# Edits to a minibinder against a bacterial glutaredoxin domain-containing protein

The binder covered a surface of a bacterial glutaredoxin domain-containing protein where an aromatic, hydrophobic patch adjoins a loop and a helix rich in polar and basic residues.

Target sequence: MPPIDVLILTQDYCGFCEEARAVFQRLTREFPLSIAILDINSPEGQELAARGGVLFPPGVFIGGEPFCYGRPSEQKIRREMERRLSRSP

Starting 72-residue minibinder: MSILEEVLEALEEMDEDDEDRFNEIMHDAAPYARRNEDLEVVMYLWYDTYQSGMSTAAVVREVKAELRRLIQ

Computed backbone of the complex, before any changes:
């Protein structure tokens, strides 16, 4: 069963980024996640932020698609993980 | 109904202390800020007020006030 790809755009000195990392770390215990972290200030991070409309970190991409940014909502993220598992055979 | 009005309606219906619901509402609105300067202002207000150490209820009140001002 392939994992759900999660990419989190972060930066140093970012409390919301630490909150987002904590949410996804807890969710890895329940969902098959592949989590990557990318610096939003890197060239690649800036390109993704522009494509995803990410105004400020953290930015979250799931399955390569923009999902959300800003202070995380664990319930919104959990519902999305559940939705993706139910749609996947 | 405009995206600003939709966000304001959702915020008026929520319990002001419900941090997770508040963040969910703002997450749902965020993609529309690309094409709505007023909503972009609201997104930055959300970002700045949480960094200021305000309580969730205080942040929610600030965001609702700005939405009301922008809708008028």
């Amino acid at each position: 069963m392939p994992p759900i790809d999660v990419l989190i755009l972060t930066q140093d000195y970012c409390g919301f980024c630490e909150e987002a990392r904590a949410v996804f770390q807890r969710l890895t215990r329940e969902f098959p996640l592949s989590i990557a972290i990318l610096d939003i200030n890197s060239p690649e991070g800036q390109e993704l932020a522009a494509r995803g409309g990410v105004l400020f970190p953290p930015g979250v991409f799931i399955g390569g698609e923009p999902f959300c940014y800003g202070r995380p909502s664990e319930q919104k993220i959990r519902r999305e993980m559940e939705r993706r598992l139910s749609r996947s055979p | 109904m405009s995206i600003l009005e939709e966000v304001l309606e959702a915020l008026e219906e929520m319990d002001e202390d419900d941090e997770d619901r508040f963040n969910e509402i703002m997450h749902d609105a965020a993609p529309y800020a690309r094409r709505n300067e007023d909503l972009e202002v609201v997104m930055y207000l959300w970002y700045d007020t949480y960094q200021s150490g305000m309580s969730t209820a205080a942040v929610v009140r600030e965001v609702k006030a700005e939405l009301r001002r922008l809708i008028q």

The binder's helix 3 lay across target F16, L55, F56 and Y69, while its helix 2 ran along the target segment from C68 to R79. All structures and shifts in binding described here came from computation, not experiment. Each mutant was made from the best design so far and compared with it, and edits were carried forward only where stated.

## Y47I

The first mutant put isoleucine in place of binder Y47, which rested against target F16 and F56 from helix 3. The modelled interaction became much weaker. No reliable binding arrangement emerged, possibly because a short, branched side chain could not span both target rings.

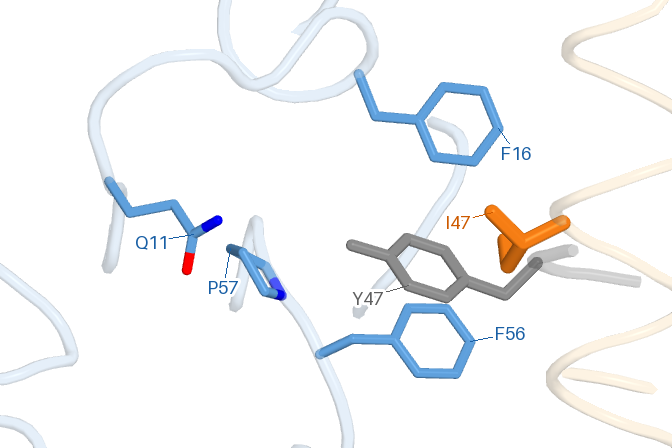
Y47I near target F16 and F56, with the old side chain in gray, the new one in orange and target residues in blue. Only one of the repeated predictions is pictured each time, with dashes for its possible hydrogen bonds; the description keeps to bonds found in a majority of the models.

## M43I

Binder M43, which contacted target L55, F56 and Y69 from helix 3, was changed to isoleucine. This greatly weakened the modelled interaction and left the binder's placement uncertain. Both residues are hydrophobic, so methionine's flexible, unbranched shape probably mattered.

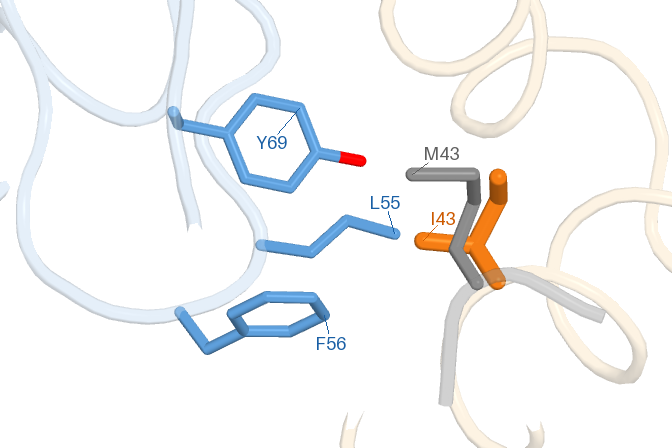
M43I beside target L55, F56 and Y69.

## H27A

Alanine replaced binder H27 in helix 2, which touched target C68, P72, S73 and K76 and hydrogen-bonded to the R71 backbone. The modelled interaction grew much stronger, and the edit was kept. A27 touched only target K76. Lost contacts do not explain the gain, but the histidine ring may have been crowded or costly to bury.

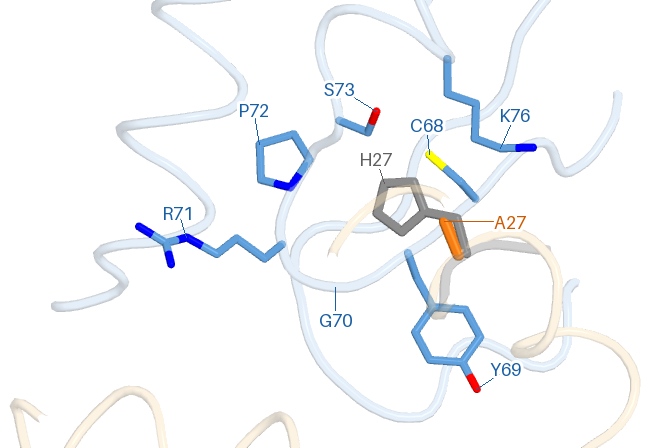
H27A with target C68, R71, P72, S73 and K76.

## Y47Q

Binder Y47, the partner of target F16 and F56, was next changed to glutamine. The result was a far weaker modelled interaction, without a dependable pose. Together with the isoleucine mutant, this suggested that the two phenylalanines favor a broad aromatic partner.

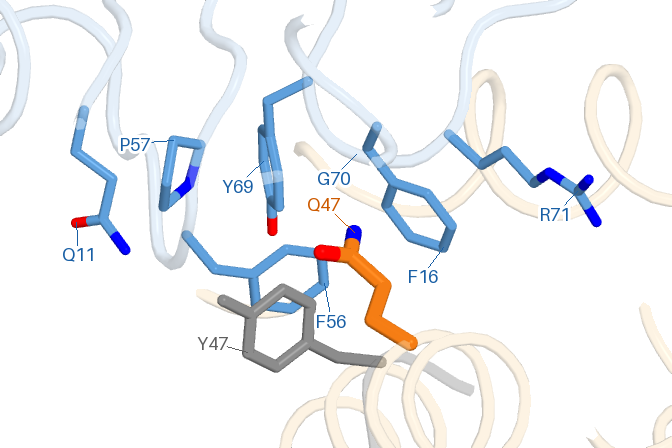
Y47Q laid onto the earlier design's pose, near target F16 and F56.

## E19Q

Binder E19 in helix 2, which lay against target R71 and formed a salt bridge with it, became glutamine. The modelled interaction was essentially unchanged, so glutamate stayed. Q19 still contacted the arginine and now hydrogen-bonded to it, suggesting that the charge was dispensable.

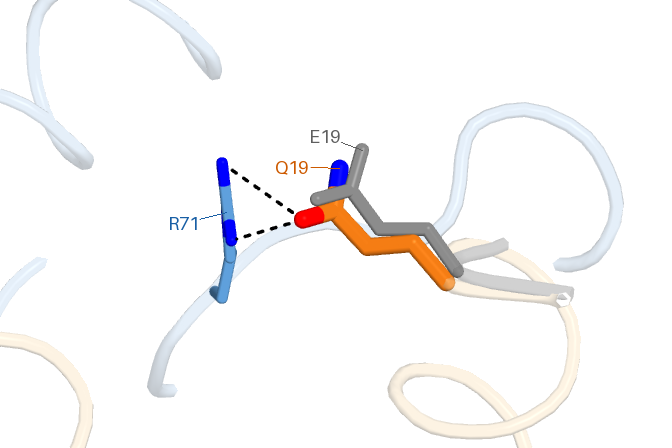
E19Q beside target R71.

## E24V

Valine was substituted for binder E24, a helix 2 residue that touched target K76 and formed a salt bridge with R79. The modelled interaction weakened sharply, and the binder could not be placed with confidence. Valine cannot pair with these basic residues and is less suited to a helix, either of which could have contributed.

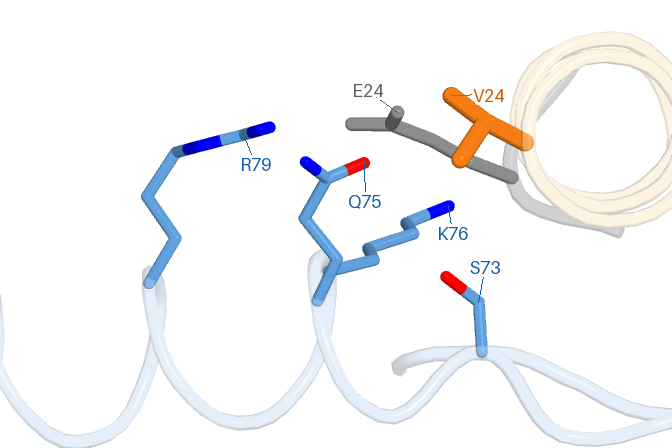
E24V near target K76 and R79.

## A27V

Binder A27, in contact with target K76 alone, was changed to valine. This mutant had a much weaker modelled interaction and no well-defined pose. A side chain that branches next to the backbone may fit poorly against the target loop.

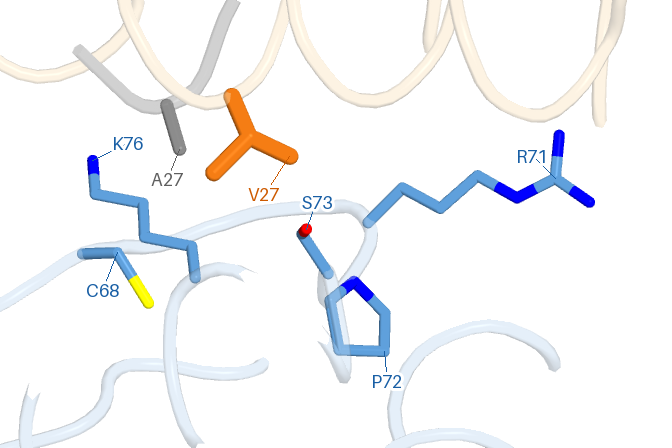
A27V with target C68, P72, S73 and K76.

## E19N

Asparagine replaced binder E19, the salt-bridge partner of target R71. The modelled interaction became far weaker, leaving no trustworthy contacts to examine. Glutamine had been tolerated and is one methylene longer, so reach toward the arginine probably mattered more than charge.

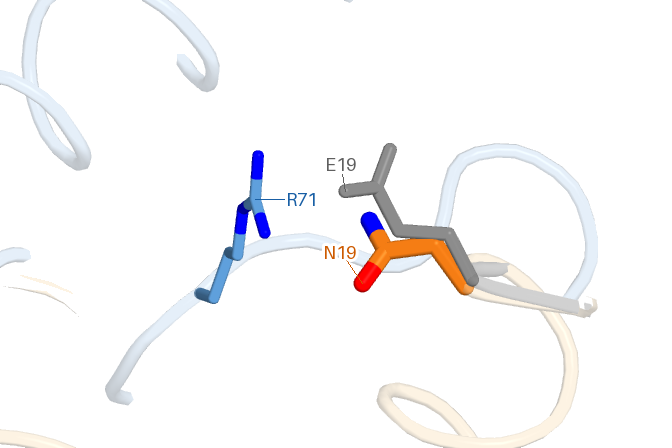
E19N laid onto the earlier design's pose, beside target R71.

## N23D

Binder N23 in helix 2 touched target R71 and S73 and hydrogen-bonded to the P72 backbone. Changing it to aspartate made the modelled interaction much weaker. D23 gained a salt bridge with target R71 but lost the backbone bond, and binder D20 lost its contacts with target S73. Aspartate's side chain lacks asparagine's hydrogen-bond donor, which may have unsettled the surrounding network.

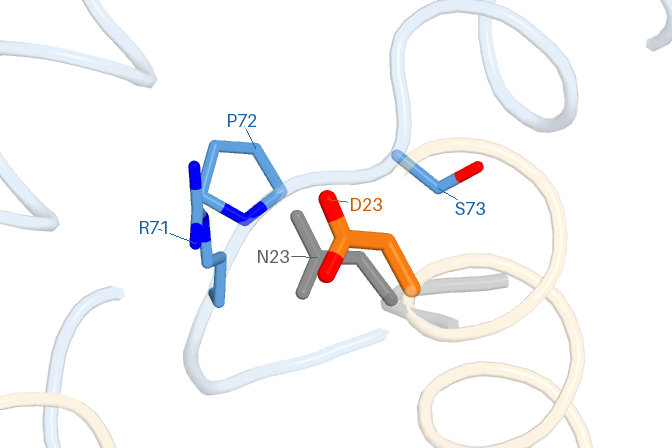
N23D beside target R71, P72 and S73.

## D20E and A30G

This mutant lengthened binder D20 to glutamate and trimmed binder A30 to glycine, both in helix 2. D20 had touched target S73 and Q75 and hydrogen-bonded to S73 and the E74 and Q75 backbones. A30 had rested on target Y69 and bonded to it through its own backbone. The modelled interaction got stronger, and both edits were carried forward.

E20 kept the aspartate's contacts except the bond from its own backbone to target S73. G30 kept only its hydrogen bond, and binder E24 stopped touching target K76. These losses do not account for the gain, and neither edit could be credited alone.

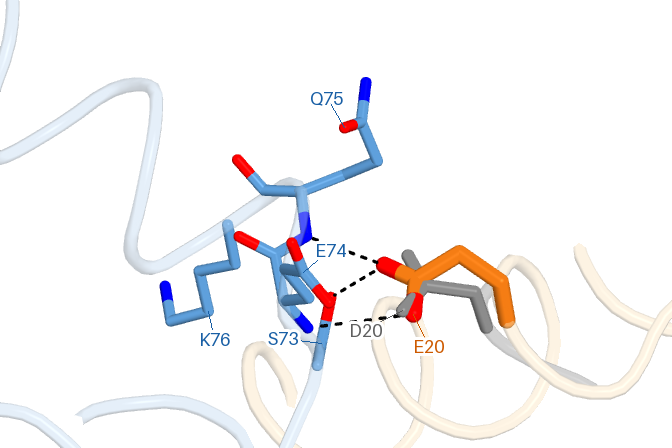
D20E with target S73, E74 and Q75.

## E20N and Y50R

Binder E20, bonded to target S73 and the E74 and Q75 backbones, became asparagine, while binder Y50, touching target F16 and R71 from helix 3, became arginine. A far weaker modelled interaction followed, with the pose unresolved. Asparagine may suit the start of the target helix less well than an acid, or arginine may have repelled target R71. The two effects could not be separated.

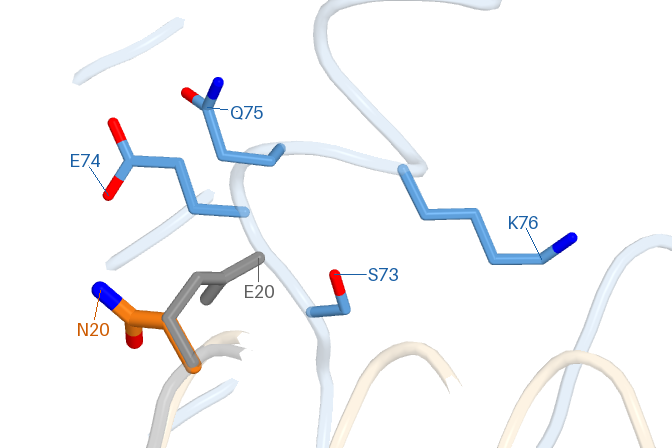
E20N laid onto the earlier design's pose, near target S73, E74 and Q75.

## W46N

Binder W46 in helix 3, which covered target F56, G70 and R71, was changed to asparagine. The modelled interaction weakened greatly. N46 made no consistent contact with the target, and binder R34 lost its hydrogen bond to the target R51 backbone. Removing the large indole probably left a gap that a small amide could not fill.

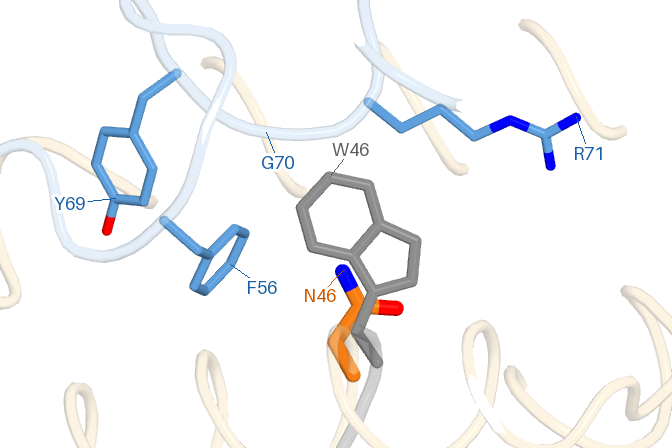
W46N near target F56, G70 and R71.

## A33M

Methionine replaced binder A33, a helix 2 residue that only grazed target L55 and Y69. The modelled interaction was much weaker, and no convincing complex was predicted. There may have been too little room for the longer side chain.

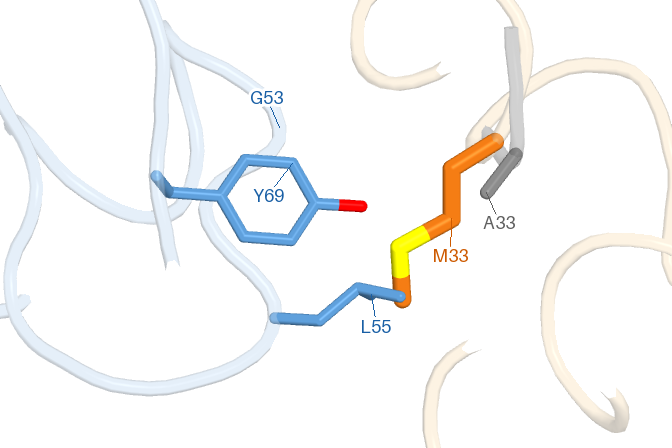
A33M laid onto the earlier design's pose, near target G53, L55 and Y69.

## E20S and P31L

Serine replaced binder E20, the partner of target S73, E74 and Q75, and leucine replaced binder P31, which lightly brushed target Y69 from helix 2. Together they made the modelled interaction far weaker and the binding geometry uncertain. Serine may have failed to sustain the acid's hydrogen bonds, or losing proline may have reshaped the helix. Neither edit was tested alone.

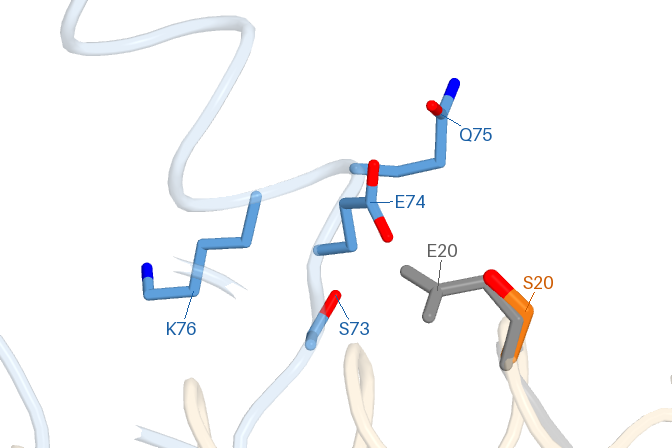
E20S laid onto the earlier design's pose, beside target S73, E74 and Q75.

## N23M

Binder N23, lying against target R71 and S73 and bonded to the P72 backbone, became methionine. The modelled interaction came out much weaker. M23 touched only target R71, and binder E20 no longer rested against target S73. As with aspartate, the loss pointed to a preference for a small, neutral amide.

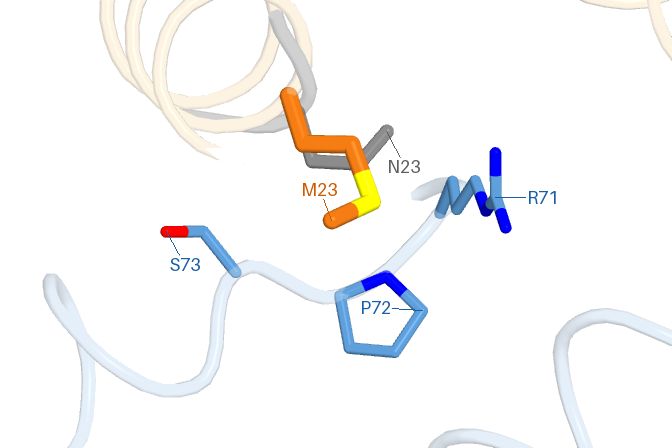
N23M with target R71, P72 and S73.

## A27N

Asparagine replaced binder A27, which touched target K76. The modelled interaction strengthened, and the edit was kept. N27 retained that contact, reached target C68 and hydrogen-bonded to the R71 and S73 backbones. Its amide apparently engaged the loop without histidine's bulk or valine's branching near the backbone.

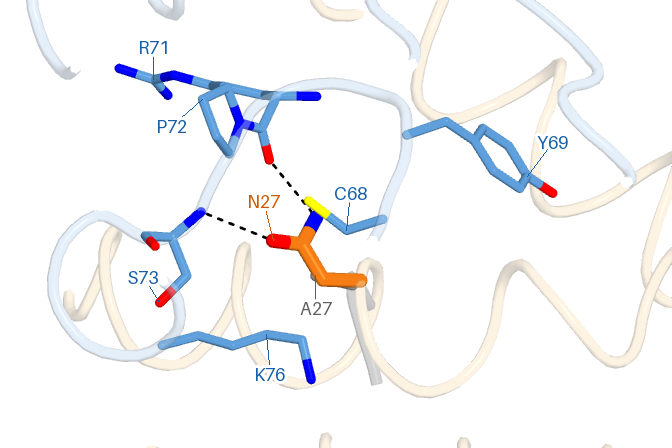
A27N with target C68, R71, S73 and K76.

## D20E, H27N and A30G combined

The best design overall carried D20E, H27N and A30G, and its modelled interaction was far stronger than that of the starting design, with a confidently predicted interface.

Final sequence: MSILEEVLEALEEMDEDDEERFNEIMNDAGPYARRNEDLEVVMYLWYDTYQSGMSTAAVVREVKAELRRLIQ

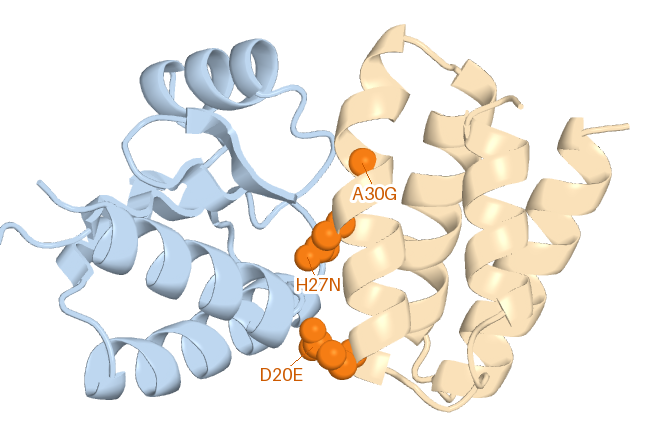
The final complex, with the target in pale blue, the binder in pale orange and side chains that differ from the start as orange spheres.

On binder helix 3, the predictions favored methionine at 43 and large aromatics at 46 and 47 over target F16, L55, F56 and Y69. Binder Y44 and Y50 also covered this patch, although neither was tested alone.

On binder helix 2, they favored closely fitted polar groups: glutamate or glutamine at 19 to reach target R71, asparagine at 23 and 27 along the target loop, and glutamate at 24 facing target R79. An acid at 20 bonded to the start of the target helix, with glutamate favored when paired with glycine at 30.

The predictions argued against replacing binder W46 or Y47 with smaller nonaromatic residues, placing β-branched side chains at 24, 27 or 43, shortening 19, adding bulk at 33, or giving up the amide at 23, even for a new salt bridge.